Single mutations in a three-helix minibinder against ribosomal large subunit pseudouridine synthase A

Target, ribosomal large subunit pseudouridine synthase A from Gammaproteobacteria (possibly one domain of it): MSNIEILYQHADFWVVVKPAGESFHSEDGVGFAQRLQNTFPEQTFYPVHRLDKMTSGIMLFATHKQAAAQFGAMFAEHQFEKRYLAVSASKPKKKQGTIAGAMQPSRRGQWKLTSQGDNFAVTQLFSVAFERKRYFFLRPLTGKTHQIRVALKSLGAPILGDTRYSGGEADRGYLHAYSLAFTWQAQAYAFQAWPEQGEAFSAAAKAICQTHFFEPSLSWPKFTIPKKNTSPL
Starting binder, a minibinder of 86 residues: SLLAFLNRLLEILEKYVPKRNQPVAKRALAVMRAIGDPNDPDFKRVKRVLRRVIIAGIMGDRRRERRAARRLRRVVARAERRARRR

The target is an enzyme that converts specific uridines in RNA to pseudouridine. The site lies mainly on a target helix running from Ala203 to His212, with Phe214, Pro216 and Ser217 just beyond it and the strand residues Val128, Ala129 and Phe130 alongside. The binder meets it with helices 1 and 3. On helix 1, Phe5 touches target Phe214, Glu215 and Pro216, while Arg8, Leu9, Ile12 and Tyr16 follow the target helix. On helix 3, Lys47 and Arg51 form salt bridges with target Glu215, Ile55 and Ile58 pack on the target helix, and Met59 reaches Phe130. Structures and outcomes alike are a prediction model's opinion of the interface, not laboratory measurements. Each round tries one mutation on the best design so far.

1. Round 1 tests M59R, on binder helix 3, and the modelled interface improves. Met59 packs on target Phe130. Arg59 keeps that contact and adds a side-chain hydrogen bond to the backbone of target Ala129, while binder Ile54 gains contact with Thr211. A likely reason is that arginine can offer polar contact as well as packing at this edge. M59R is carried forward.

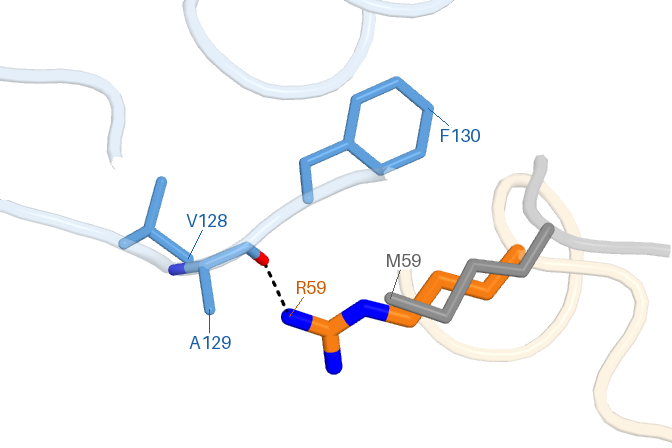
Close-up of M59R, with the old side chain in gray, the new one in orange and target residues Val128, Ala129 and Phe130 in blue. Here and below, any dashes link polar atoms that lie close in one sampled model; the text counts only contacts that most of the models share.

2. Round 2 tries I58H, one position earlier on helix 3. It is predicted to be very harmful, and the best design so far stands. Ile58 packs on target Phe130, Ala204, Ala207 and Ile208, a largely nonpolar set. With His58 the model no longer settles on a trustworthy placement, so no new contacts can be read. Histidine's polarity probably suits these neighbours poorly.

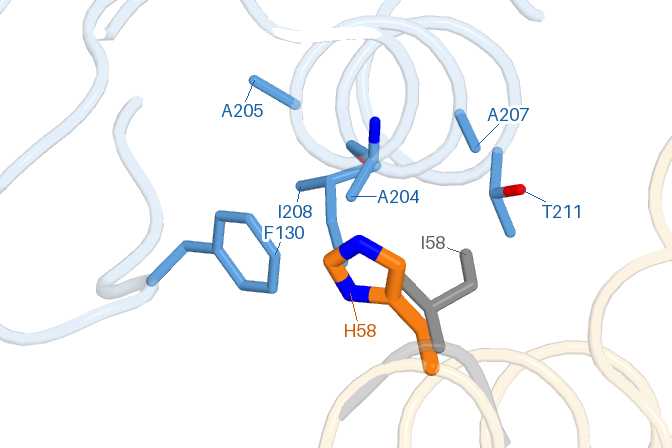
Close-up of I58H, the variant laid onto the earlier design's pose, with target residues Phe130, Ala204, Ala205, Ala207, Ile208 and Thr211.

3. Round 3 moves to helix 1 with K15W, and computed binding goes down sharply. The mutation is dropped. Lys15 sits at the margin, only just within reach of target Ala203, so little contact is at stake. Trp15 leaves the model without a reliable pose. The contacts do not explain so large a drop; a bulky, mostly nonpolar ring may simply be out of place at this margin.

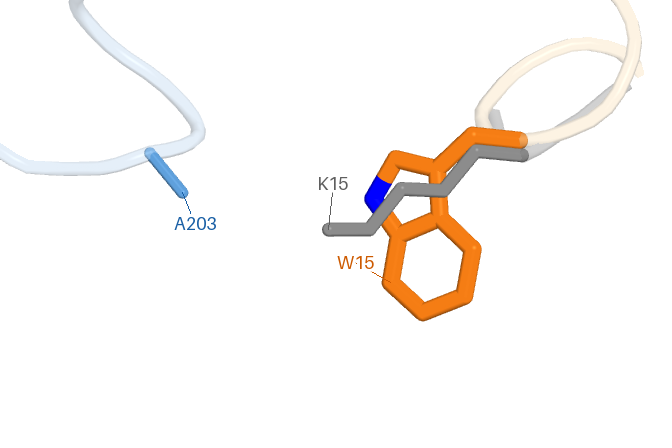
Close-up of K15W, the variant laid onto the earlier design's pose, with target residue Ala203.

4. Round 4 returns to helix 3 with I58M. The modelled interface deteriorates badly, and Ile58 is kept. Met58 still packs on target Phe130, Ala207 and Ile208 but loses Ala204. Elsewhere, binder Tyr16, Ile54 and Ile55 each lose a contact with the target helix, although Arg8 and Pro38 gain contacts around Phe214 to Ser217. Methionine is nonpolar too, so the difference in side-chain shape is the likelier problem.

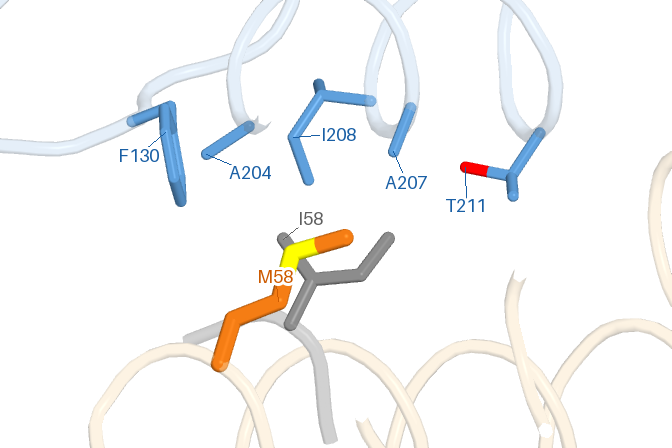
Close-up of I58M, with target residues Phe130, Ala204, Ala207, Ile208 and Thr211.

5. In round 5, F5L replaces an aromatic residue near the start of helix 1. It is predicted to be harmful and is not kept. Phe5 packs on target Phe214, Glu215 and Pro216; Leu5 holds Phe214 and Pro216 but not Glu215, and binder Leu9 loses Thr211. The smaller side chain presumably covers less of this patch.

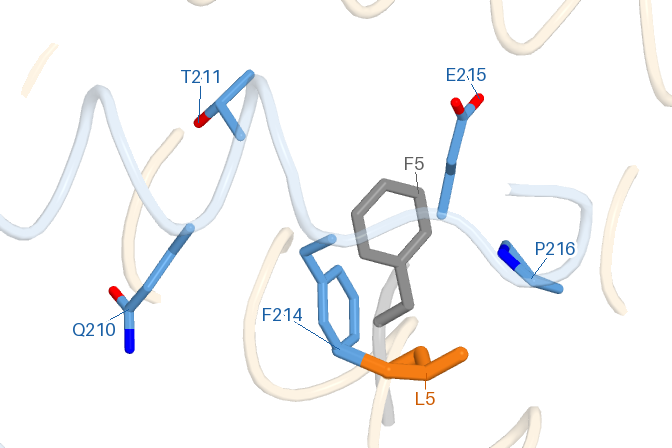
Close-up of F5L, with target residues Gln210, Thr211, Phe214, Glu215 and Pro216.

6. Round 6 puts an aromatic ring on helix 3 with I58F. Computed binding falls heavily, and the best design so far is unchanged. The isoleucine's contacts with target Phe130, Ala204, Ala207 and Ile208 are replaced by no dependable pose at all. Phenylalanine is as nonpolar as the site could ask, so its larger, flat ring is the probable misfit.

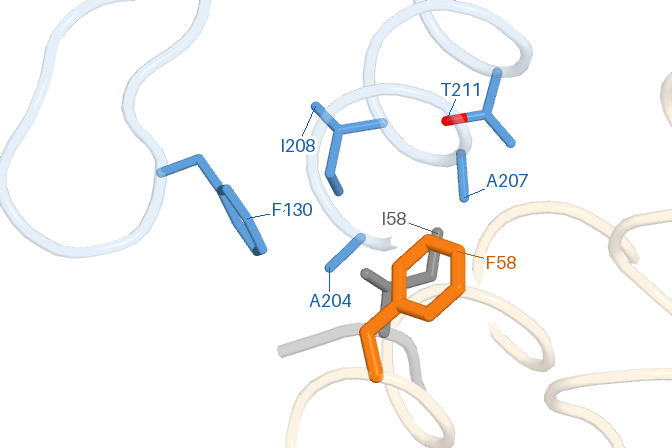
Close-up of I58F, with the variant laid onto the earlier design's pose and target residues Phe130, Ala204, Ala207, Ile208 and Thr211.

7. Round 7 makes I12N, midway along helix 1, and the mutation is predicted to be harmless, with essentially no change. It is not carried forward. Ile12 packs on target Ala207 and Gln210. Asn12 keeps Ala207 and forms hydrogen bonds to Gln210 and Thr211. The new polar contacts may offset the nonpolar packing that is given up.

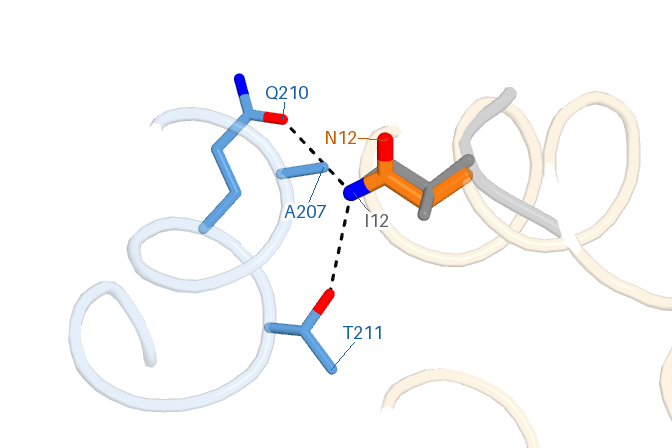
Close-up of I12N, with target residues Ala207, Gln210 and Thr211.

8. Round 8 tests L9H on helix 1. The modelled interface deteriorates, so Leu9 remains. Leu9 packs on target Thr211, whereas His9 hardly reaches it. Binder Phe5, Ile12 and Ile54 also lose contacts, with Pro216, Ala207 and Thr211 respectively; Tyr16 gains a hydrogen bond to the backbone of Ala203. A more polar side chain probably packs less well here.

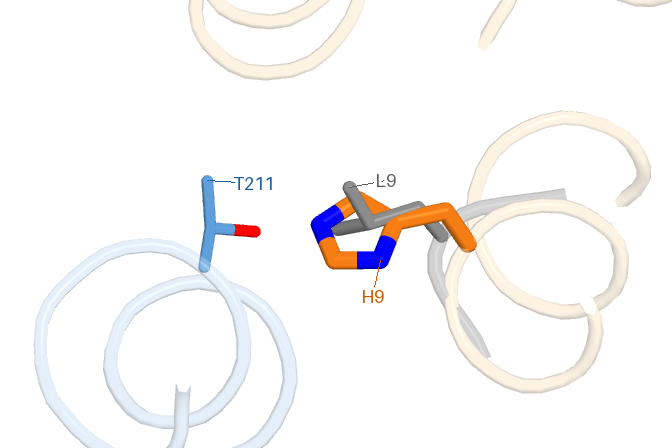
Close-up of L9H, with target residue Thr211.

9. Round 9 trims the helix 3 isoleucine by one methylene, I58V. It is predicted to be harmful, though less so than the other replacements tried here, and Ile58 stays. Val58 keeps its packing on target Phe130, Ala204 and Ile208 and loses Ala207. Since valine is nonpolar and branched like isoleucine, the small loss of bulk is the likely cause.

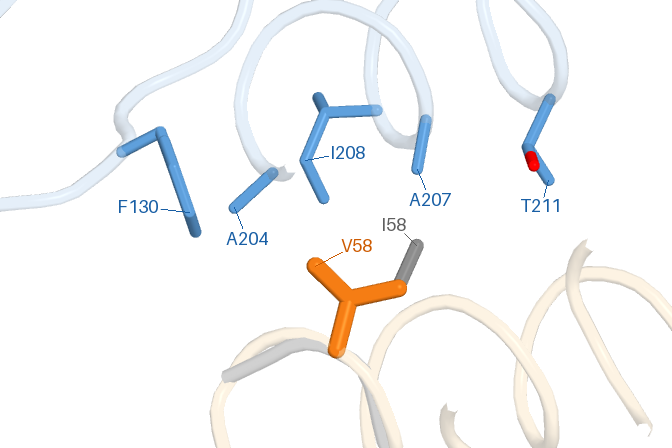
Close-up of I58V, with target residues Phe130, Ala204, Ala207, Ile208 and Thr211.

10. Round 10 makes R51H on helix 3, and computed binding goes down. Arg51 is retained. It packs on target Thr211 and forms a salt bridge with Glu215; His51 keeps only the Thr211 contact. Binder Arg8 gains a hydrogen bond to the backbone of Phe214, which does not make up the difference. Histidine is shorter and mostly uncharged at neutral pH, a plausible reason for the loss.

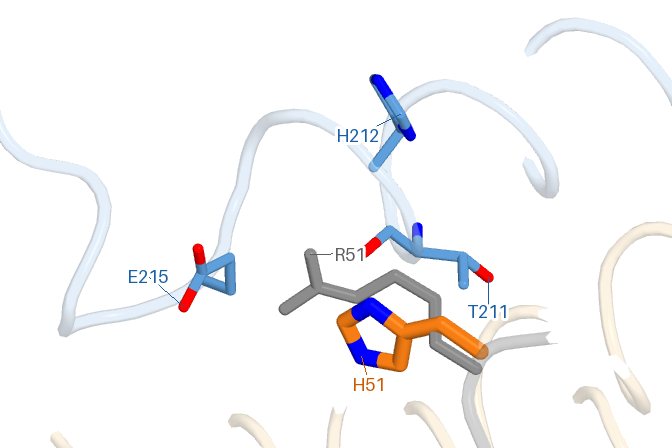
Close-up of R51H, with target residues Thr211, His212 and Glu215.

11. Round 11 revisits the residue introduced in round 1, now as R59Y. The modelled interface deteriorates severely, and Arg59 is kept. Arg59 packs on target Phe130 and hydrogen-bonds to the backbone of Ala129. Tyr59 also packs on Phe130, but its hydrogen bond goes to the backbone of Glu131, and binder Ile55 loses Thr211. These changes look too small to account for the full drop; losing the positive charge may contribute.

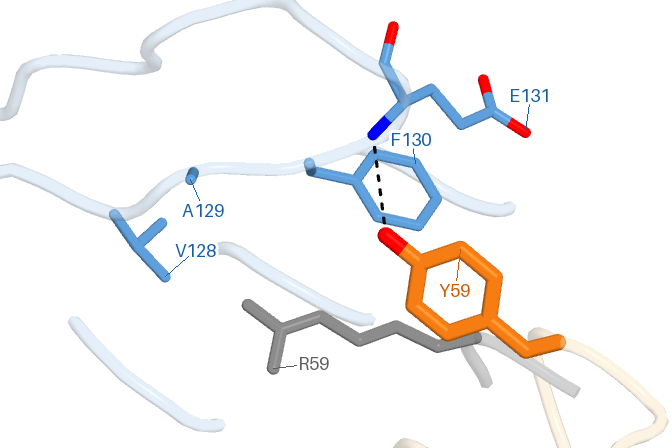
Close-up of R59Y, with target residues Val128, Ala129, Phe130 and Glu131.

12. Round 12 is I12L on helix 1, a swap between two nonpolar residues of equal size. It is predicted to be very harmful and is set aside. Leu12 keeps target Ala207 but loses Gln210, and binder Leu9, Ile54 and Ile55 all lose Thr211. Arg8 gains a hydrogen bond to the backbone of Phe214. The different branching of leucine may disturb the packing around it.

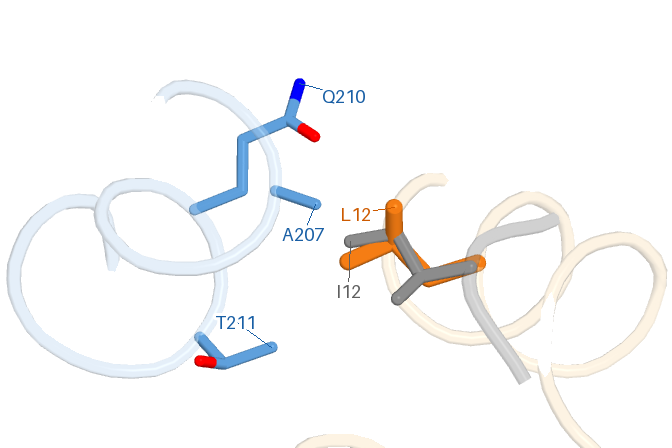
Close-up of I12L, with target residues Ala207, Gln210 and Thr211.

13. Round 13 tests F5K, at the helix 1 position seen in round 5, and computed binding goes up. Lys5 still packs on target Phe214 and Pro216, without Glu215. Binder Leu2 now touches Phe214 and Pro216, and Leu6 touches Phe214, while Lys47 loses its salt bridge with Glu215 and its hydrogen bond to Ser217. The fuller packing by the neighbouring leucines may be what helps, though the contacts leave this uncertain. F5K joins M59R in the best design so far.

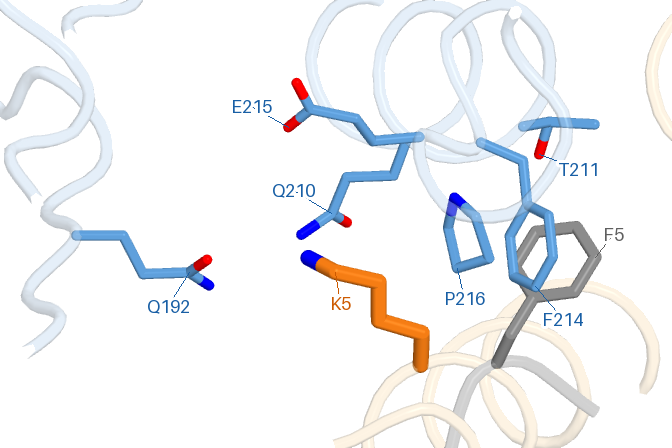
Close-up of F5K, with target residues Gln192, Gln210, Thr211, Phe214, Glu215 and Pro216.

14. Round 14 makes K47H on helix 3, and the mutation is predicted to be helpful. In the current design, Lys47 packs on target Phe214 and Ser217 and hydrogen-bonds to the backbone of Thr211. His47 keeps both packing contacts and exchanges that hydrogen bond for one to Ser217. An aromatic ring that can also form hydrogen bonds plausibly suits a phenylalanine beside a serine. K47H is carried forward.

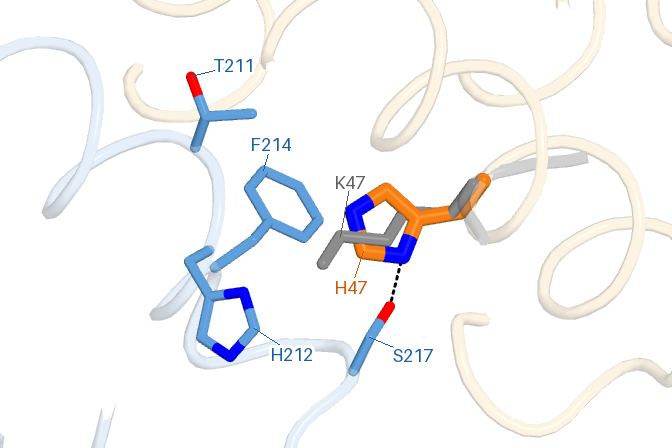
Close-up of K47H, with target residues Thr211, His212, Phe214 and Ser217.

15. Round 15 tries R51K on helix 3, and the predicted interface is about as good as before, so Arg51 stays. Arg51 now packs on target Thr211 and His212; Lys51 keeps only Thr211. Binder Ile12 regains Gln210, and Arg8 no longer sits close to the like-charged Lys206. Lysine preserves the positive charge, which may be why this change is tolerated.

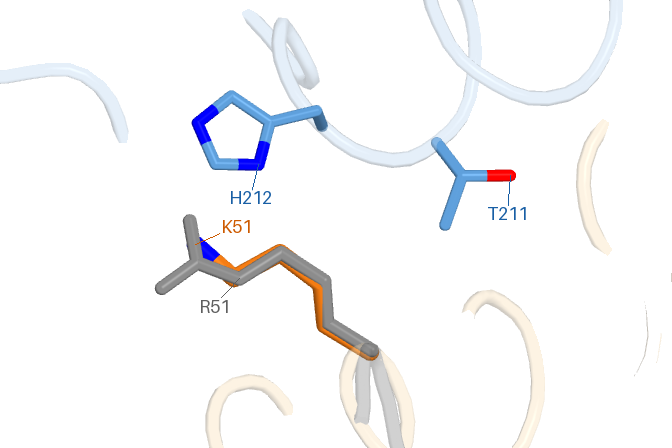
Close-up of R51K, with target residues Thr211 and His212.

The overall best is therefore the design from round 14, carrying M59R, F5K and K47H. Its modelled interface is confident and far better than that of the starting binder.

Final binder: SLLAKLNRLLEILEKYVPKRNQPVAKRALAVMRAIGDPNDPDFKRVHRVLRRVIIAGIRGDRRRERRAARRLRRVVARAERRARRR

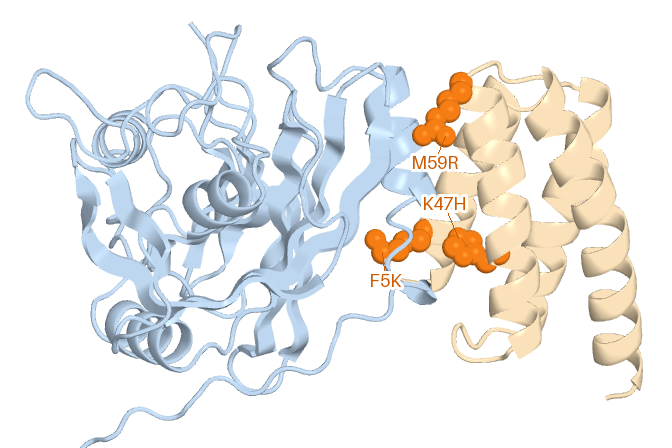
The whole final complex, with the target in pale blue, the binder in pale orange and the side chains that differ from the start as orange spheres.

What this target wants, as far as the predictions go, is two binder helices with a nonpolar core and selected polar contacts around it. Position 58 is the most demanding: isoleucine is favored against target Phe130, Ala207 and Ile208, and valine, methionine, phenylalanine and histidine are all predicted to be worse. Position 9 favors leucine over histidine beside Thr211. Position 12 accepts isoleucine or asparagine near Ala207 but not leucine, so being nonpolar is not enough there.

Around this core, the predictions favor arginine at 59, where it packs on Phe130 and reaches the backbone of Ala129; methionine is weaker and tyrosine much worse. Position 51 favors a long, positively charged side chain, arginine or lysine, over histidine. Near Phe214 and Pro216, lysine at 5 is preferred to phenylalanine, and phenylalanine to leucine, for reasons the contacts only partly show. Histidine at 47 suits Phe214 and Ser217 better than lysine, tested only with Lys5 already present. The main things to avoid are changes of shape or polarity at 58 and a tryptophan at the marginal position 15.